# Reading a minibinder interface with a CdiI immunity protein

A glutamine sits in a loop between a histidine and an aspartate, offering an amide that can both donate and accept hydrogen bonds. This loop, the helices around it and a second loop nearby form the site on our target, a CdiI immunity protein domain-containing protein from Actinomycetes.

Target sequence: MDMEKIQYLAQAYFHQDYDLEAEEPIQILTEFRDGEPPEVVEELRGAMERVLSSGVCEEELAALWLDRAGACYDPRQDGIEMSVWFRQMIDALV

Starting minibinder, 83 residues: SLEEFRAKAQRVRKGEFPSPREGVEDFIDALREGYDGRDQMSPEDRDHFKNLARANTRFINHRLPAPEEVFDRLRALLAEVLQ

Predicted complex (target, then binder):
């Protein structure tokens, strides 16, 4: 299922205290890319691409990221649309 | 202390151990030490300790191969911590 790696990112990296360890949320994706095995990074990137390609709306992306995956960072607090945030995460994993 | 737990957990995240099993055991030891010292933590620090314990266990379960009995010990200890 495509959610497993997104859940892993959200729960292990974007936990309740994520902001104590990173200056900007997107830097967490750089840490993920640099620290995780390449196959895990590619699985995550592919899963996020498939989510964006599915055409879900902003509300569904928010529910996926915040509720289903369990991330404690809501990009909308920074004025970032959910689709833009997913694109930023995908691009950070290249 | 919370700071000691954070430091030990971060070493495990960085792969600073002789083998994956020893990495899991190092985390279990750090979690035990932090839990045993919880009465010396402020309520805020206890919350941070629980949050970090949960997040790092998720990381360890995903990244480190180890015998199931070692993971059974981790799960049991985490359950105590989160009660």
């Amino acid at each position: 299922m495509d959610m497993e790696k997104i859940q892993y990112l959200a729960q292990a990296y974007f936990h309740q205290d994520y902001d104590l360890e990173a200056e900007e949320p997107i830097q967490i994706l750089t840490e993920f890319r640099d620290g995780e095995p390449p196959e895990v990074v590619e699985e995550l990137r592919g899963a996020m691409e498939r989510v964006l390609s599915s055409g879900v709306c902003e509300e569904e992306l928010a529910a996926l990221w915040l509720d289903r995956a369990g991330a404690c960072y809501d990009p909308r607090q920074d004025g970032i649309e959910m689709s833009v945030w997913f694109r930023q995460m995908i691009d950070a994993l290249v | 202390s919370l700071e000691e737990f954070r430091a030990k957990a971060q070493r495990v995240r960085k792969g600073e151990f002789p083998s994956p099993r020893e990495g899991v055991e190092d985390f279990i030891d750090a979690l035990r030490e932090g839990y045993d010292g919880r009465d010396q933590m402020s309520p805020e620090d206890r919350d941070h300790f629980k949050n970090l314990a949960r997040a790092n266990t998720r990381f360890i379960n995903h990244r480190l191969p180890a015998p199931e009995e070692v993971f059974d010990r981790l799960r049991a200890l985490l359950a105590e911590v989160l009660q």

Every structure and every effect on binding described here comes from computation, not experiment. Each round makes one substitution in the baseline, the best binder so far.

## Round 1: H48N

Problem: What happens when H48, in the binder's third helix, becomes a smaller asparagine?

Solution: H48N is predicted to be tolerated, and the baseline stays. Histidine touches and hydrogen-bonds to target D17, whereas asparagine bonds to target Q16. Binder R6 and L52 pick up D17, perhaps compensating, while binder H62 loses its hydrogen bond to target K5.

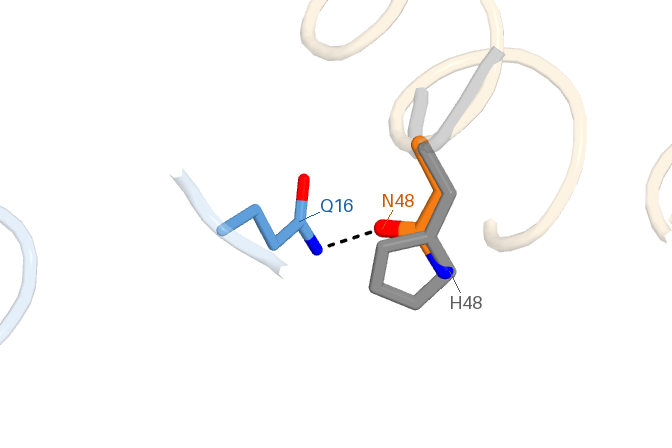
H48N near target Q16, with the old binder laid onto the new pose, the old side chain gray, the new one orange and the target blue. Only one of the repeated predictions is pictured each time, with dashes for its possible hydrogen bonds; only those that persist from model to model count as bonds in the text.

## Round 2: R63F

Problem: How does phenylalanine fare in place of the third helix's charged R63?

Solution: Predicted affinity is about the same, so R63F is not kept. Arginine hydrogen-bonds to the target's G35 backbone, forms a salt bridge with E36 and touches P37. Phenylalanine meets target E4 and Y8 in a different pose, so the tie does not make these side chains interchangeable.

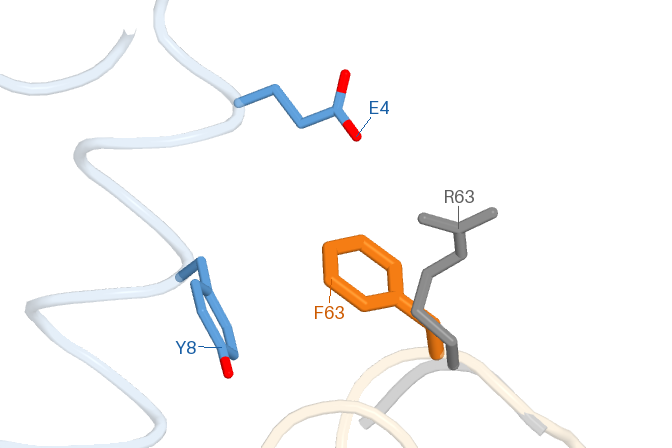
R63F near target E4 and Y8, with the old binder laid onto the new pose.

## Round 3: N51S

Problem: What follows from shortening N51, in the third helix, to serine?

Solution: Predicted affinity rises sharply, and N51S enters the baseline. Both residues rest against target Q16, but serine hydrogen-bonds to its backbone. Binder R6 gains a salt bridge to target D17 and binder A55 reaches target A12, although binder R58 stops packing against target Q11. The shorter side chain may let the helix settle more snugly.

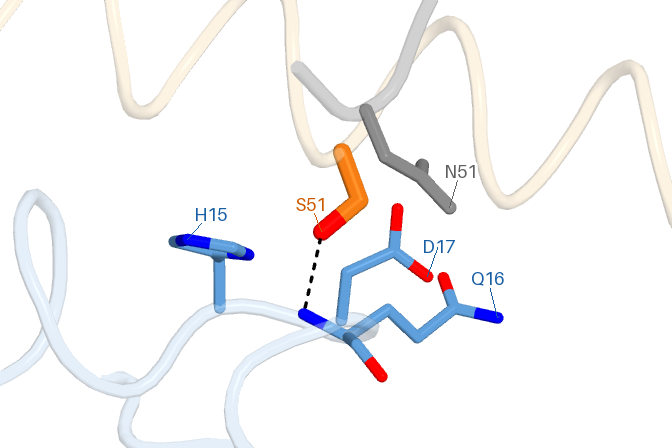
N51S beside target H15, Q16 and D17.

## Round 4: D47T

Problem: Does exchanging the third helix's acidic D47 for threonine matter?

Solution: D47T is predicted to be severely damaging. Aspartate only grazes target Q16, yet the variant cannot be placed reliably on the target. The contacts do not explain this.

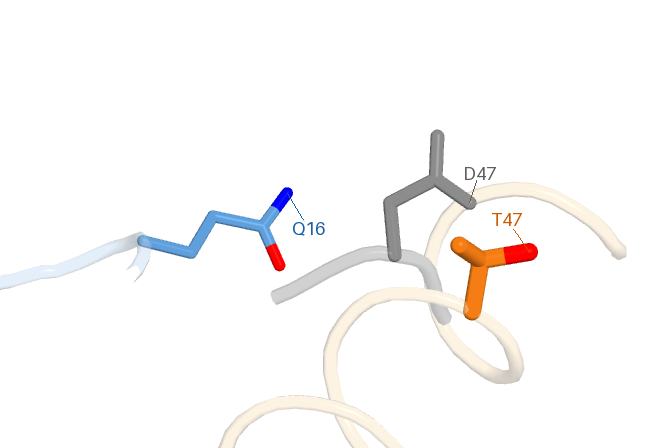
D47T beside target Q16.

## Round 5: A55Q

Problem: What if A55, in the third helix, grows into glutamine?

Solution: A55Q is predicted to destabilize the complex greatly. Alanine's methyl group nestles against target A12 and H15, and no dependable pose emerges with glutamine. The space is probably too tight for a long polar side chain.

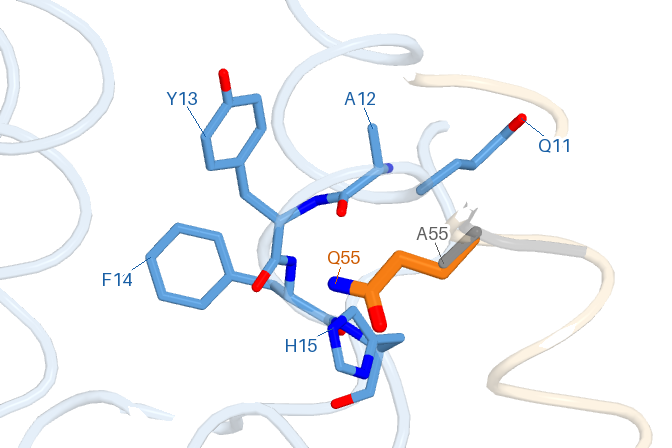
A55Q laid onto the earlier pose, near target Q11 through H15.

## Round 6: R58H

Problem: How does histidine compare with R58 in the third helix?

Solution: R58H is predicted to impair binding. Arginine lies against target Y8 and A12, while histidine keeps Y8 and trades A12 for packing and a hydrogen bond with Q11. Among other shifts, binder A55 also leaves A12, and binder S51 bonds to target Q16 without holding its backbone. The new polar contacts apparently cannot repay these losses.

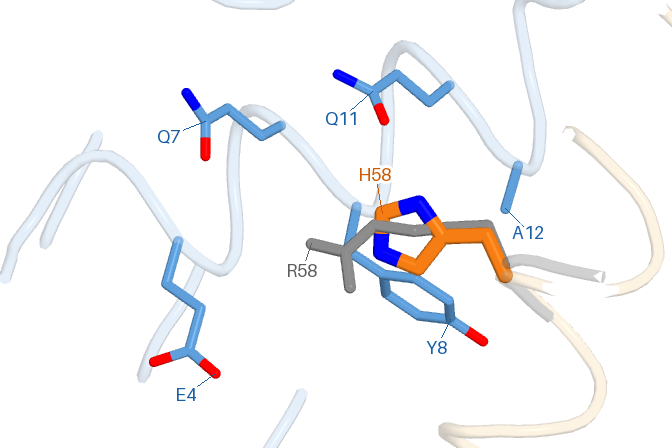
R58H with target Y8, Q11 and A12.

## Round 7: A55S

Problem: What does adding a hydroxyl to binder A55 do?

Solution: Predicted affinity falls steeply with A55S. Serine keeps target H15 and hydrogen-bonds to the Q11 backbone, but gives up A12. Binder S51 also loses its packing and backbone bond with target Q16. Together with A55Q, this suggests a position suited to something both small and nonpolar.

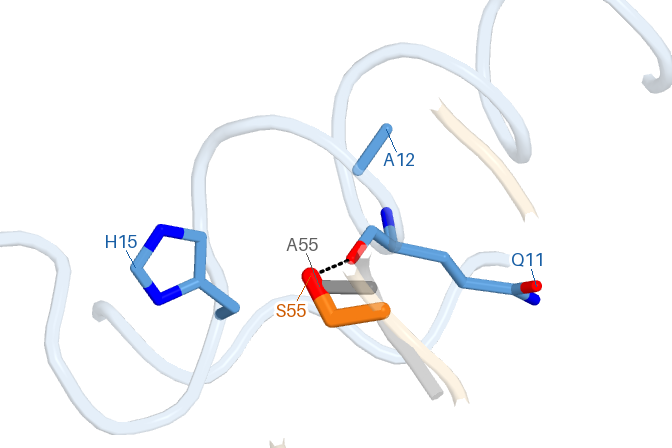
A55S with target Q11, A12 and H15.

## Round 8: D47Y

Problem: What comes of putting an aromatic tyrosine at binder D47?

Solution: D47Y is predicted to impair binding severely. Tyrosine leans on target Q16, which aspartate hardly reaches, but binder S51 loses that residue's backbone and binder A55 loses target A12. Since threonine also fares badly, aspartate may matter indirectly, perhaps through its charge.

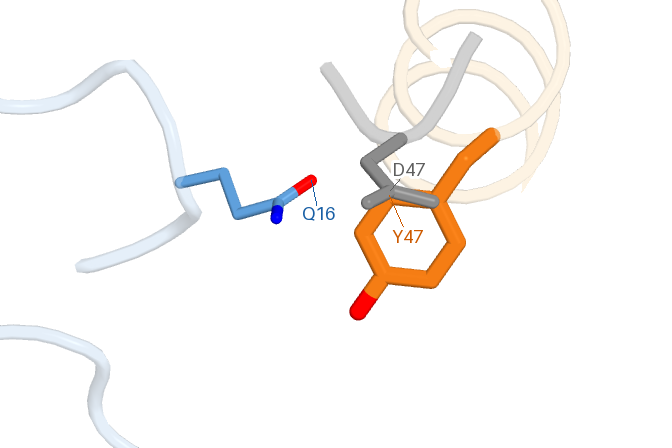
D47Y beside target Q16.

## Round 9: R63K

Problem: What happens when binder R63 becomes lysine, another positive residue?

Solution: R63K is predicted to be highly damaging. Arginine holds both the target's G35 backbone and E36, while the lysine variant has no trustworthy pose. Charge alone seems insufficient, possibly because arginine's broad guanidinium group can bridge two partners.

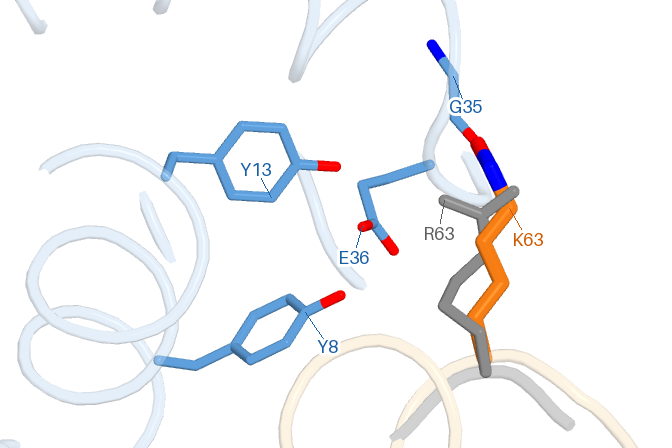
R63K with target Y8, Y13, G35 and E36.

## Round 10: H62F

Problem: How does swapping one ring for another, H62 to phenylalanine in the third helix, turn out?

Solution: Predicted affinity falls. Either ring touches target K5, Y8 and V40, but with phenylalanine, binder S51 loses the target's Q16 backbone and binder A55 loses target A12. The larger ring may nudge the helix out of position.

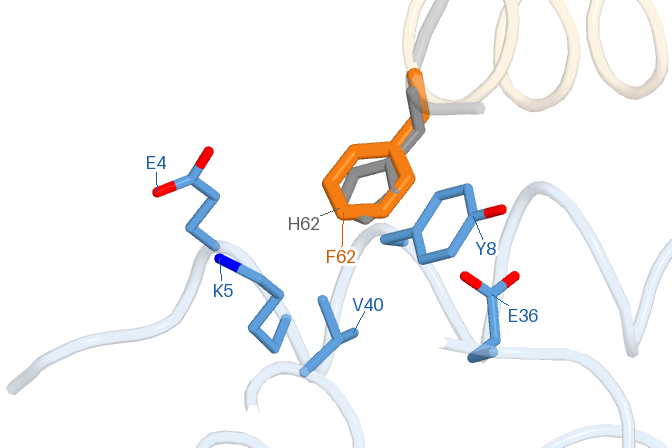
H62F with target K5, Y8 and V40.

## Round 11: L52E

Problem: What if the third helix's hydrophobic L52 becomes glutamate?

Solution: L52E is predicted to destabilize the complex strongly. Leucine just brushes target H15 and D17, and the variant's placement is uncertain. Repulsion from the acidic D17 is a plausible cause.

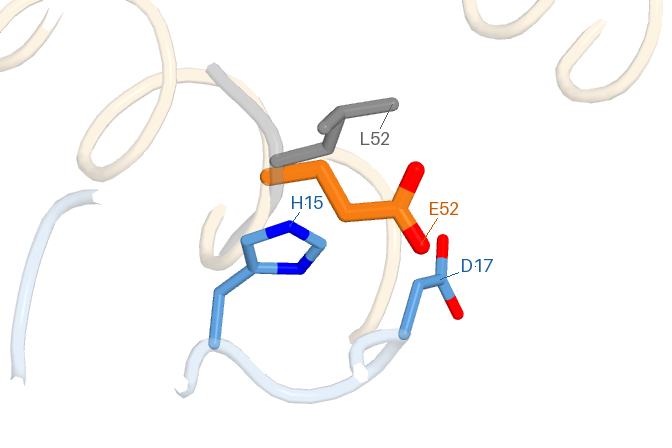
L52E laid onto the earlier pose, near target H15 and D17.

## Round 12: R6H

Problem: In the binder's first helix, what is the effect of changing R6 to histidine?

Solution: R6H is predicted to be damaging. Histidine preserves the contact with target L20 but not the salt bridge to D17, probably because it is shorter and mostly uncharged.

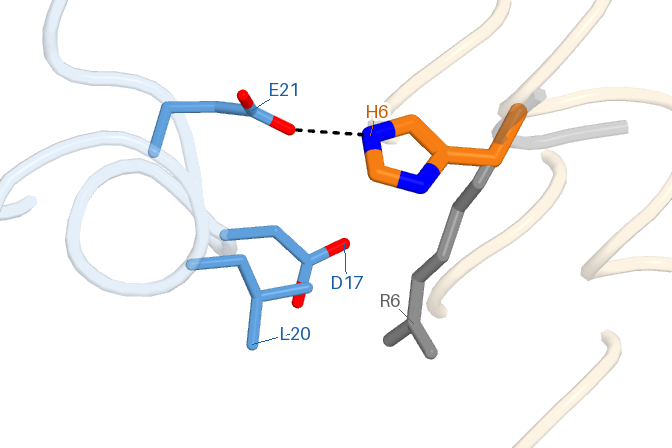
R6H with target D17, L20 and E21.

## Round 13: H48E

Problem: How does the binder respond to glutamate in place of H48?

Solution: Predicted affinity falls a long way. Histidine rests on target Q16 and hydrogen-bonds to D17, whereas glutamate finds no lasting partner and the pose changes. As with L52E, a negative charge near D17 may be repelled.

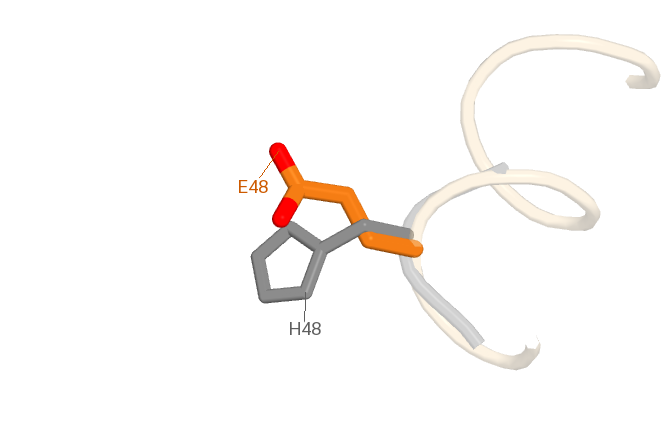
H48E with the old binder laid onto the new pose and no target residue close enough to draw.

## Round 14: R63H

Problem: What does histidine do in place of binder R63?

Solution: R63H is predicted to impair binding greatly. No convincing pose remains, and histidine is probably too short to reproduce arginine's bonds to target G35 and E36. Only phenylalanine is tolerated among the replacements tried, and that is in another pose and on the earlier baseline.

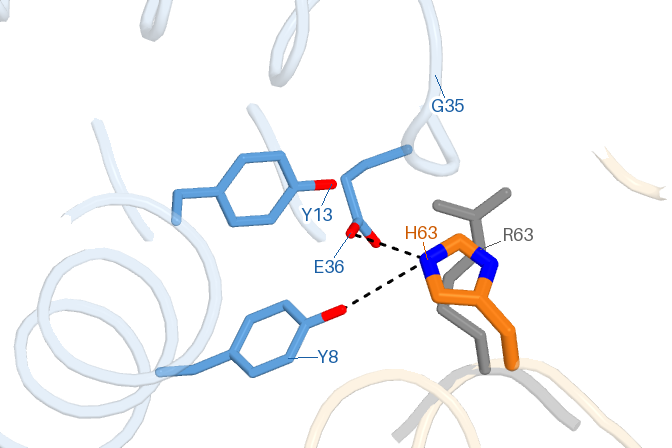
R63H with target Y8, Y13, G35 and E36.

## Round 15: R13P

Problem: What follows when proline replaces R13 in the first helix?

Solution: R13P is predicted to be very damaging. Arginine hydrogen-bonds to the target's A12 backbone, and the variant lacks a reliable pose. Proline cannot donate that bond and tends to disrupt helices, so either effect could be responsible.

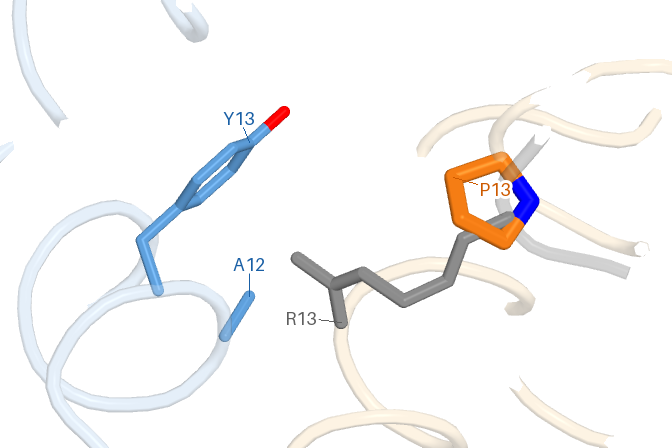
R13P laid onto the earlier pose, near target A12 and Y13.

## Round 16: H48F

Problem: How does a nonpolar phenylalanine ring compare with binder H48?

Solution: Predicted affinity falls sharply. Phenylalanine cannot make histidine's hydrogen bond to target D17, and the modelled placement becomes doubtful. With asparagine tolerated and glutamate not, this position appears to favor a hydrogen-bond donor.

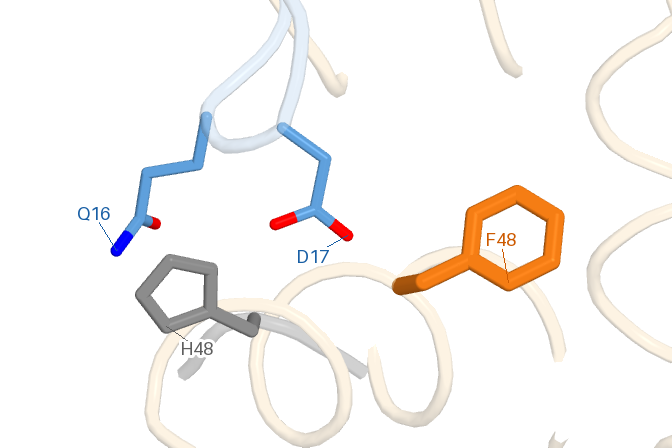
H48F laid onto the earlier pose, near target Q16 and D17.

## Round 17: R58I

Problem: What happens when binder R58 becomes a branched, nonpolar isoleucine?

Solution: R58I is predicted to be highly advantageous and joins the baseline. Isoleucine retains target Y8 and A12 and adds Q11, although binder H62 loses target V40. Histidine at position 58 also reaches Q11 but surrenders A12, so compact hydrophobic packing across the whole patch is the likely benefit.

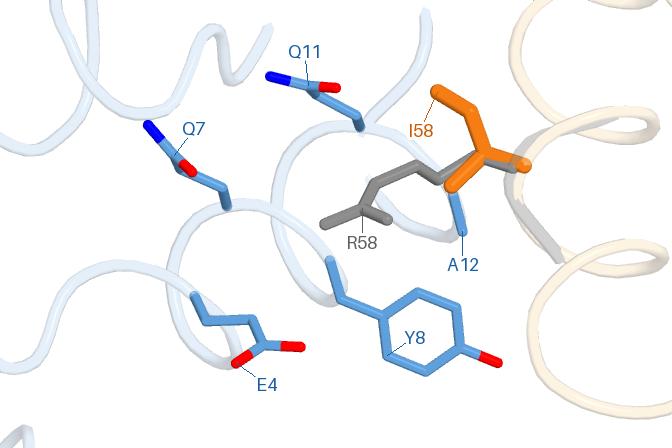
R58I with target Y8, Q11 and A12.

## The resulting design

The best design carries N51S and R58I. It has a confidently modelled interface and is predicted to bind far better than the start.

Final sequence: SLEEFRAKAQRVRKGEFPSPREGVEDFIDALREGYDGRDQMSPEDRDHFKSLARANTIFINHRLPAPEEVFDRLRALLAEVLQ

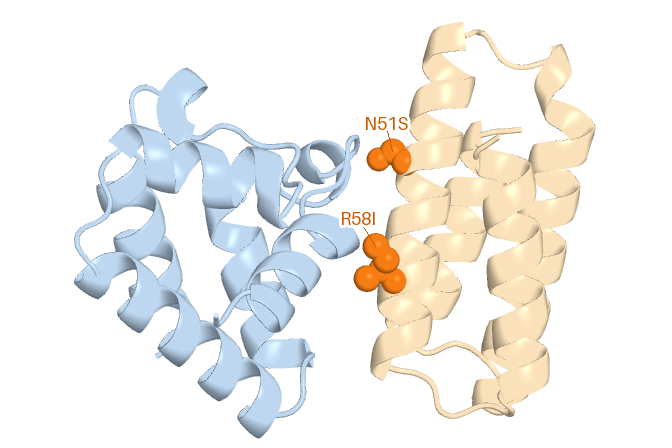
The whole final complex, with the target pale blue, the binder pale orange and the substituted side chains S51 and I58 as orange spheres.

## What this target wants from a binder

The predictions favor an interface carried mainly by the binder's third helix. Against the target's helical patch they favor nonpolar side chains: a tiny A55 on target A12 and H15, and a branched I58 across target Y8, Q11 and A12. Binder H62 also meets Y8 and is preferred to phenylalanine, while binder F59 covers target Y13 but is never varied.

At the target's Q16 and D17 loop, they favor polar binder residues: a short S51 that bonds to the backbone, a hydrogen-bond donor at position 48, and a positive R6 paired with D17. Binder R13 holds the target's A12 backbone, and binder R63 spans target G35 and E36.

The predictions argue against acids at binder positions 48 and 52, phenylalanine at 48, added size or polarity at 55, lysine or histidine at 63, and proline at 13. They also favor keeping binder D47, a reminder that a residue with little direct contact is not necessarily free to change.